Q: The target is a bacterial YCII-related domain-containing protein, with this sequence: MSDNYTWSYEDAQGAPMGELGMATVAFPTQADAEAWLSEEWGTLADAGVQAVTLRRGEEVVYGPMSLSPAD

The starting binder is a nanobody (VHH), with this sequence: EVQLVESGGGLVKPGGSLRLSCAASGFIDRIALQFWFRQAPGKEREFVSAIDSGGSTAYADSVKGRFTISRDNAKNSLYLQMNSLRAEDTAVYYCVTASERDSSRSPYWGQGTLVTVSS

The two are predicted to dock like this:
């Protein structure tokens, strides 16, 4: 039995940003979550998200991964 | 207009290795996230790997330990080192570059490079 995948959103200090007015989106696979991110990263960045962390249930899969450019 | 061009695909036997490259045809400003995705015949597009602007990496479970994403900022190039290849890795591999600009945050997609793993 596998948990759904979700993204956690963080500000520039790494503090949780909560639900930024977006519907909570759960994904059945890691691939679905990452495909969604590749399409939606701009919307997240516009809402003030600086980094995202992928979770499986409550377990961190990876992150934080920065949405900000380095240079 | 900027295009991403993948290269390095080909036919390889199981257990073999390939290194994919992705280069931009021009300048891409404010690169944030870069990805490799793949799509096998008759299947949906699948995430393979990602790297952020600071060098942090992520991998799909199916490729973890076998594939390594990397980037050469001086050459503006993205790479995927693929080791211990299996038949299930047969797919067209796409690079994707998410750049942030004042008026647009649309990702750039390459045309793809075919990897065939077959005996």
């Amino acid at each position: 039995m596998s948990d759904n995948y979700t993204w956690s959103y963080e500000d520039a200090q790494g503090a949780p940003m909560g639900e930024l007015g977006m519907a909570t989106v759960a994904f059945p696979t890691q691939a679905d979550a990452e495909a969604w991110l590749s399409e939606e990263w701009g919307t997240l960045a516009d809402a003030g998200v600086q980094a995202v962390t992928l979770r499986r249930g409550e377990e961190v899969v990876y992150g934080p991964m920065s949405l900000s450019p380095a240079d | 207009e900027v295009q991403l061009v993948e290269s390095g695909g080909g036919l390889v036997k199981p257990g073999g290795s390939l290194r994919l490259s992705c280069a931009a045809s021009g300048f891409i400003d404010r690169i944030a996230l870069q990805f490799w995705f793949r799509q096998a015949p008759g299947k949906e597009r699948e995430f393979v790997s990602a790297i952020d602007s600071g060098g942090s990496t992520a991998y799909a479970d199916s490729v973890k330990g076998r594939f390594t994403i990397s980037r050469d900022n001086a050459k503006n190039s993205l790479y995927l080192q693929m080791n211990s290849l299996r038949a299930e890795d047969t797919a067209v591999y796409y690079c994707v570059t998410a750049s942030e600009r004042d008026s647009s945050r649309s990702p750039y997609w390459g045309q793809g490079t075919l990897v065939t793993v077959s005996s």

Where do they meet?

A: The site includes a helical stretch of the target from Gln30 to Asp46, the strand residue Tyr62, and a loop from Met65 to Asp71. Numbering runs sequentially along each chain, with no antibody scheme. All structures and outcomes here are predictions, so experiments might show something different.

Q: With the starting nanobody as the template, what does P107T do in CDR3?

A: Pro107 only grazes the target's Trp41. The variant ranks far better and becomes the template. Thr107 rests against the target's Ser38 and hydrogen-bonds to its backbone and to Trp41. Elsewhere, the binder's Ile31 gains a backbone hydrogen bond with target Ala70, while its Tyr59 loses one to Gln30. The threonine probably helps by engaging polar groups on the helix that proline leaves unused.

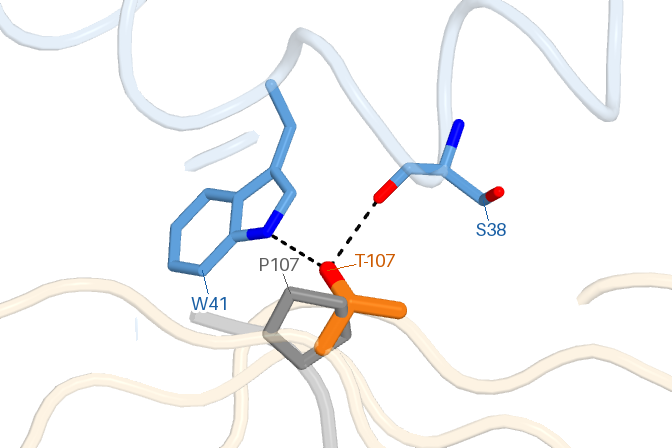
P107T beside target Ser38 and Trp41, with the old side chain gray, the new one orange and target residues blue. Here and below, any dashes link polar atoms that lie close in one sampled model; a bond that most other predictions lack is treated as absent in the text.

Q: What about L33V, in CDR1?

A: Leu33 lies against the target's Leu37, Met65 and Leu67. Predicted affinity decreases, so leucine stays. Valine only skims Met65, Ser66 and Leu67, and the backbone bond between binder Ile31 and target Ala70 disappears. The smaller side chain probably fills this hydrophobic patch too poorly.

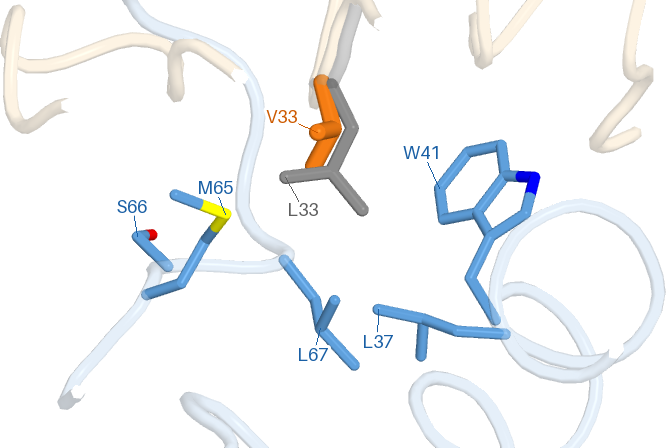
L33V with target Leu37, Trp41, Met65, Ser66 and Leu67.

Q: And A32T, next door?

A: Ala32 touches the target's Trp41 and Pro69. This variant ranks worse and is set aside. Threonine keeps those partners and adds Leu67 and Ser68, while binder Ala50 loses target Met65. Despite the added contacts, a branched, polar side chain may fit awkwardly where a methyl group sits comfortably.

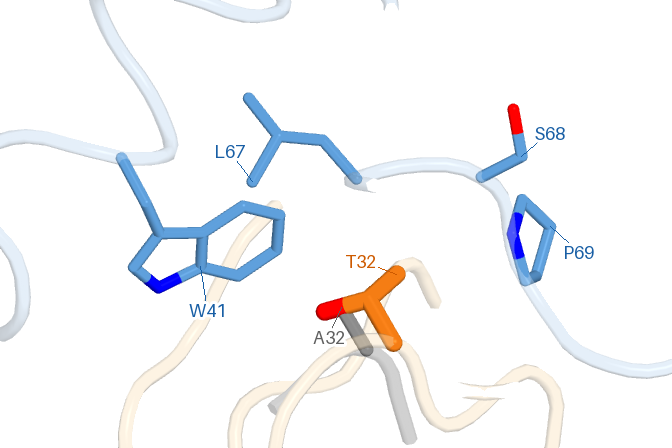
A32T with target Trp41, Leu67, Ser68 and Pro69.

Q: How does S104T/T107P fare in CDR3?

A: Ser104 has no lasting contact with the target, whereas Thr107 hydrogen-bonds to its Ser38 and Trp41. The pair is predicted to weaken binding, and neither substitution is kept. Thr104 also finds no partner, and Pro107 meets target Ser38 and Glu39 without hydrogen bonds. Losing those bonds is the likely cost, in line with P107T, though an effect of S104T cannot be excluded.

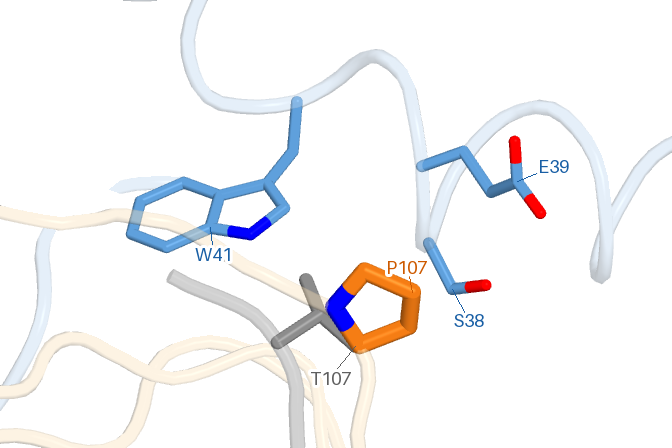
T107P with target Ser38, Glu39 and Trp41.

Q: What happens with R105K, also in CDR3?

A: Arg105 runs along the target's Trp41, Gly42 and Ala45 and forms a salt bridge with Asp46. Predicted affinity increases, and R105K joins the template. Lysine keeps all these contacts, and the binder's framework Trp109 gains a hydrogen bond to target Glu39. The slimmer cation may let the loop settle better, but its own contacts do not explain the gain.

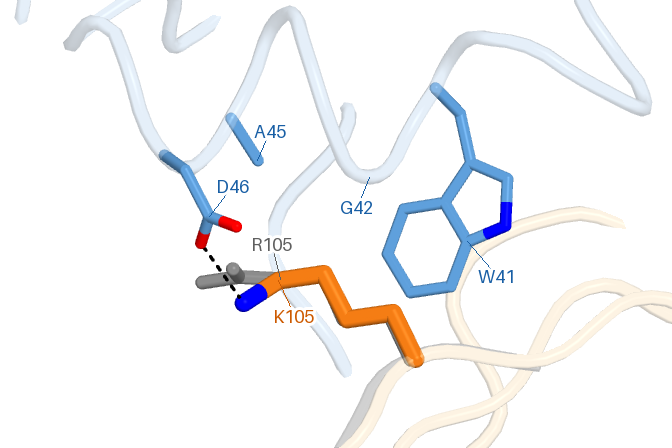
R105K with target Trp41, Gly42, Ala45 and Asp46.

Q: What does S53P do in CDR2?

A: Ser53 hydrogen-bonds to the backbone of the target's Ser68 and touches Ala70. The variant ranks about the same, so the template keeps serine. Proline gives up the hydrogen bond and sits against Ser66 and Ala70. Either that bond is worth little or the new packing offsets its loss.

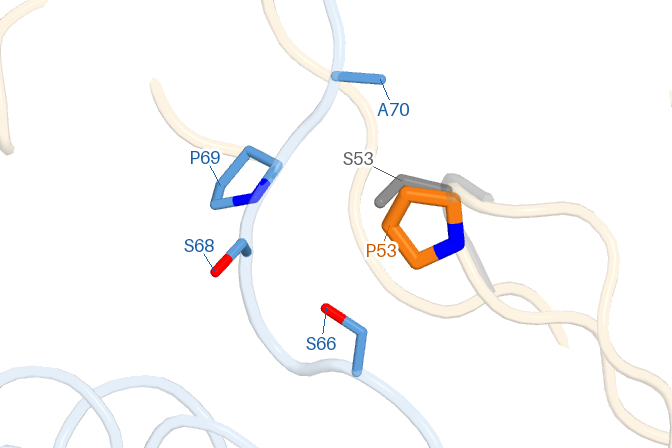
S53P with target Ser66, Ser68, Pro69 and Ala70.

Q: And R30L/E100W, spanning CDR1 and CDR3?

A: Arg30 contacts the target's Pro69 and Ala70 and forms a salt bridge with Asp71; Glu100 also touches Pro69. The variant is inferior by the score and is dropped. Leu30 retains only Pro69. Trp100 spreads over target Trp41, Ala45 and Leu67 through Pro69, bonding to the Leu67 backbone, while binder Ala32 loses Trp41 and Pro69. The missing salt bridge, crowding by tryptophan, or both could be responsible.

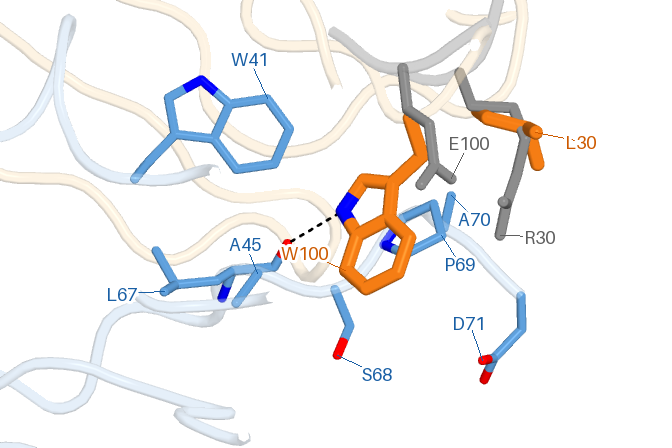
R30L/E100W with target Trp41, Ala45 and Leu67 through Asp71.

Q: What does L33I do in CDR1?

A: Leu33 contacts the target's Leu37, Met65 and Leu67. The substitution is predicted to be tolerated, with no clear change, and the template stays as it is. Isoleucine keeps close contact only with Met65. Since it matches leucine in size and branches like valine, hydrophobic bulk may matter more here than exact shape or partners.

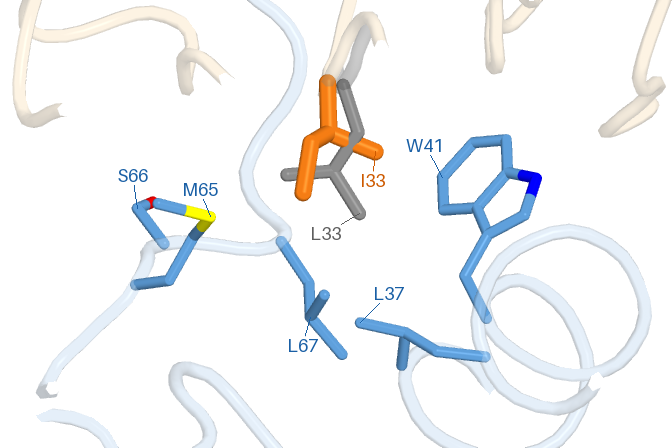
L33I with target Leu37, Trp41, Met65, Ser66 and Leu67.

Q: How about K105Y in CDR3?

A: Lys105 lies along the target's Trp41, Gly42 and Ala45 and pairs with Asp46. This variant ranks far worse, so lysine remains. Tyrosine covers the same surface, but a neutral hydrogen bond to Asp46 replaces the salt bridge, and the binder's Arg30, Phe35 and Glu100 lose some packing. Both arginine and lysine offer a positive charge, which is probably what this acidic spot favors.

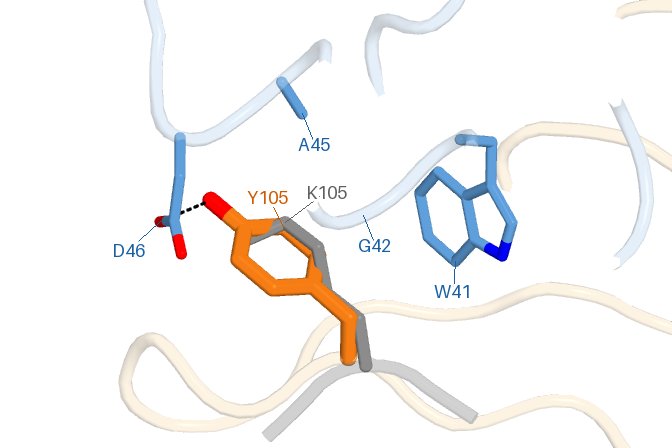
K105Y with target Trp41, Gly42, Ala45 and Asp46.

Q: What comes of S53Q/V96G, in CDR2 and CDR3?

A: Ser53 bonds to the target's Ser68 backbone and touches Ala70, while Val96 just brushes target Ser38. Predicted affinity decreases, and both substitutions are discarded. Gln53 keeps only Ala70, Gly96 has no stable contact, and the binder's Leu33 and Phe35 both lose target Leu37. As S53P sheds the same hydrogen bond without penalty, lost support from valine is a plausible cause, but glutamine could also contribute.

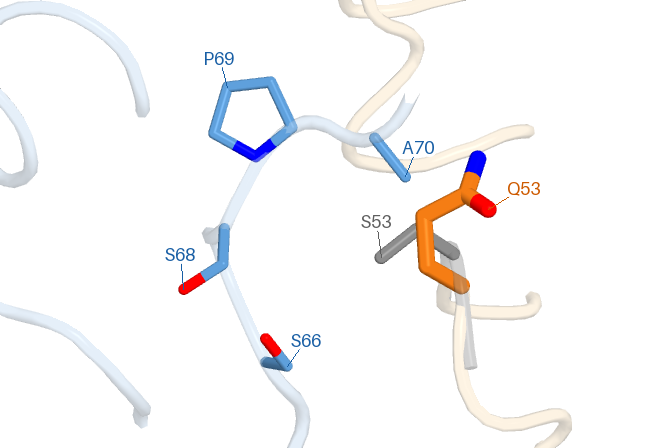
S53Q with target Ser66, Ser68, Pro69 and Ala70.

Q: And S99A in CDR3?

A: Ser99 makes only glancing contact with the target's Trp41. Predicted affinity is essentially unchanged, and serine stays. Alanine is just as marginal, while binder Ser106 gains a backbone hydrogen bond to Trp41 and binder Ser53 loses target Ala70. The hydroxyl at 99 appears dispensable.

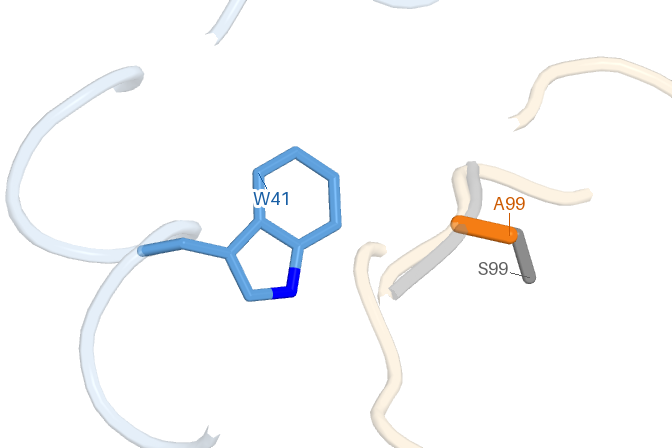
S99A with target Trp41.

Q: What about G54N in CDR2?

A: Gly54 has no consistent partner on the target. The variant ranks level with the template and is not adopted. Asparagine just reaches target Ser66, and binder Phe35 loses target Leu37. This position probably lies at the rim, with room for a side chain but little to grip.

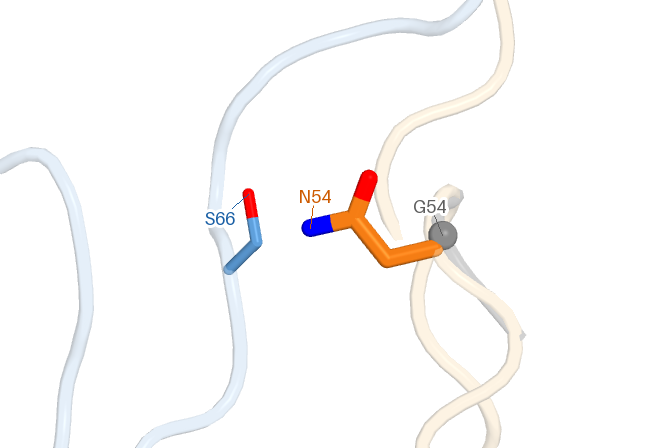
G54N with target Ser66.

Q: How does F35Y fare in CDR1?

A: Phe35 rests on the target's Leu37 and Ser38. The substitution is predicted to be damaging, so phenylalanine is retained. Tyrosine holds Ser38 but loses Leu37. That contact also disappears with G54N at no evident cost, so difficulty accommodating the added hydroxyl may be the better explanation.

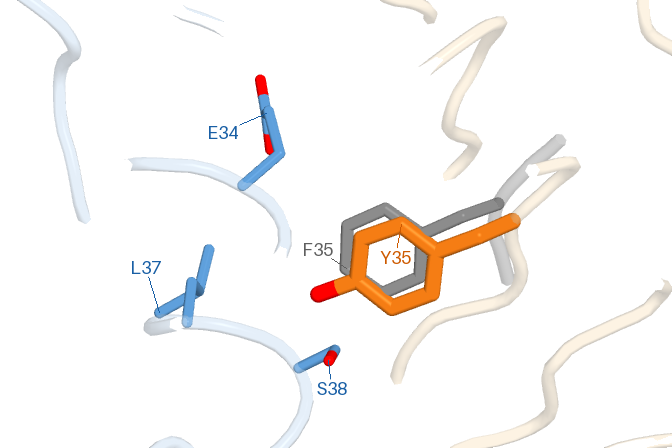
F35Y with target Glu34, Leu37 and Ser38.

Q: What does D29S/T57A do, in CDR1 and CDR2?

A: Asp29 makes no persistent target contact, and Thr57 lightly brushes the target's Met65. The variant is superior by the score, and both substitutions enter the template. Ser29 still has no partner, and Ala57 still only brushes Met65. Elsewhere, binder Asn73 reaches target Ala70 and binder Ser106 gains a backbone hydrogen bond to Trp41, while the binder's Arg30 and Ala50 lose Ala70 and Met65, respectively. The benefit may be indirect; the contacts neither explain it clearly nor single out either substitution.

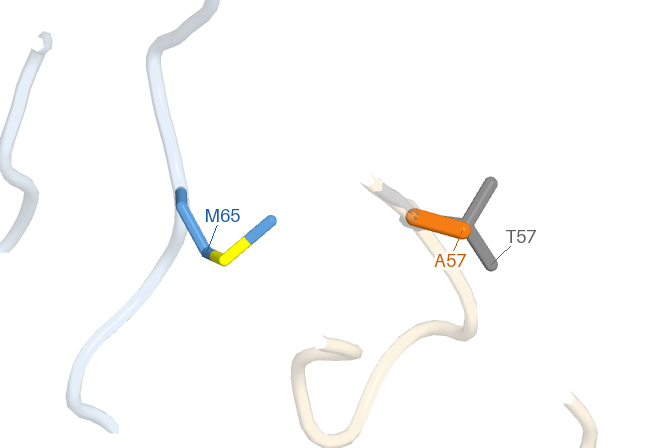
T57A with target Met65.

Q: And T107Y in CDR3?

A: Thr107 sits against the target's Ser38, hydrogen-bonding to its backbone and to Trp41. Tyrosine is predicted to weaken binding, so threonine stays. The ring touches both residues but bonds to neither, and the binder's Leu33 and Phe35 lose their contacts with the helix. Together with the proline results, this suggests a need for a small side chain with a hydroxyl near the backbone.

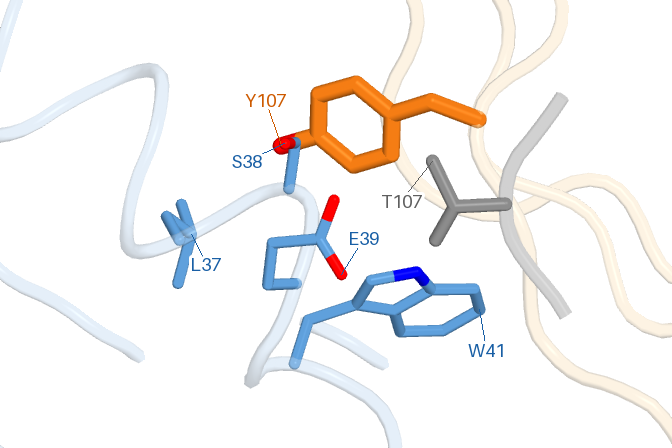
T107Y with target Leu37, Ser38, Glu39 and Trp41.

Q: What happens with E100R, in the same loop?

A: In this template, Glu100 only skims the target's Trp41 and Pro69. The variant ranks worse and is not kept. Arginine loosely approaches those residues and Ala45, while binder Lys105 loses Ala45. A long cation may disturb that lysine, though such faint contacts leave the cause uncertain.

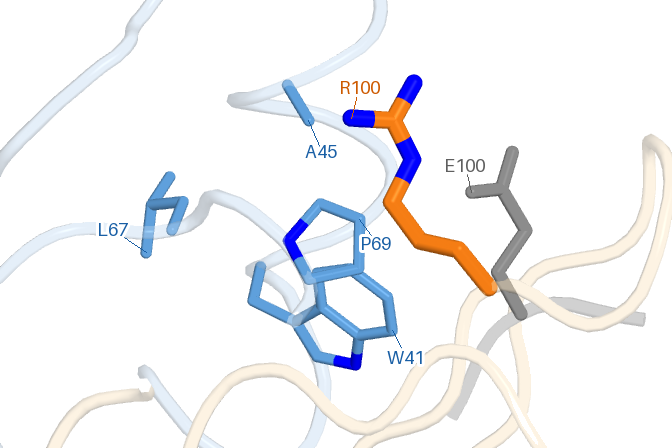
E100R with target Trp41, Ala45, Leu67 and Pro69.

Q: Which design ranks best overall?

A: It is D29S/T57A/R105K/P107T, which ranks far better than the start and has a confidently predicted interface. Its sequence is: EVQLVESGGGLVKPGGSLRLSCAASGFISRIALQFWFRQAPGKEREFVSAIDSGGSAAYADSVKGRFTISRDNAKNSLYLQMNSLRAEDTAVYYCVTASERDSSKSTYWGQGTLVTVSS

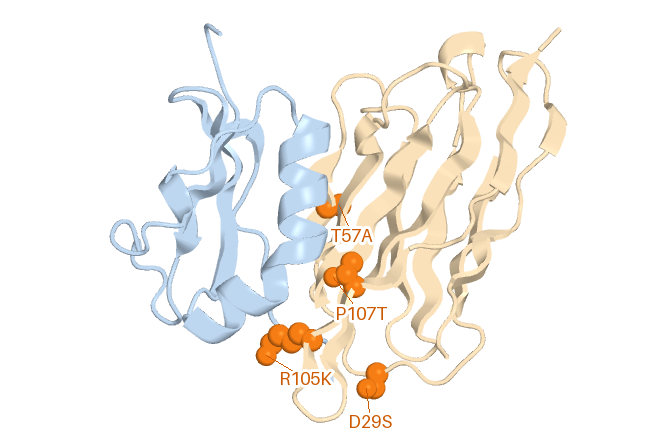
The final complex, with the target pale blue, the binder pale orange and side chains that differ from the start as orange spheres.

Q: So what does this target want from a binder?

A: Along the target's helix, the predictions favor threonine at binder position 107, hydrogen-bonding to Ser38 and Trp41, and a positive charge at 105 facing Asp46, with lysine ahead of arginine. In CDR1 they favor a small alanine at 32 beside Trp41, a leucine-sized hydrophobe at 33 against Met65, and phenylalanine at 35 over Leu37 and Ser38.

In the modelled complex, the binder also holds the target's loop through an Arg30 salt bridge to Asp71 and hydrogen bonds from Ile31, Asp52 and Ser53 to the loop's backbone, while its framework Phe37 and Phe47 cover the start of the helix. Of these positions, only 53 is varied alone, and like 54 and 99 it tolerates a substitution without gain.

The predictions argue against losing the charge at 105, placing proline or tyrosine at 107, shrinking 33, or adding hydroxyl-bearing bulk at 32 or 35. Arginine at 100 is also disfavored, as are the pairs R30L/E100W and S53Q/V96G. Overall, they favor well-sized side chains with matched polar partners over simply touching more of the target.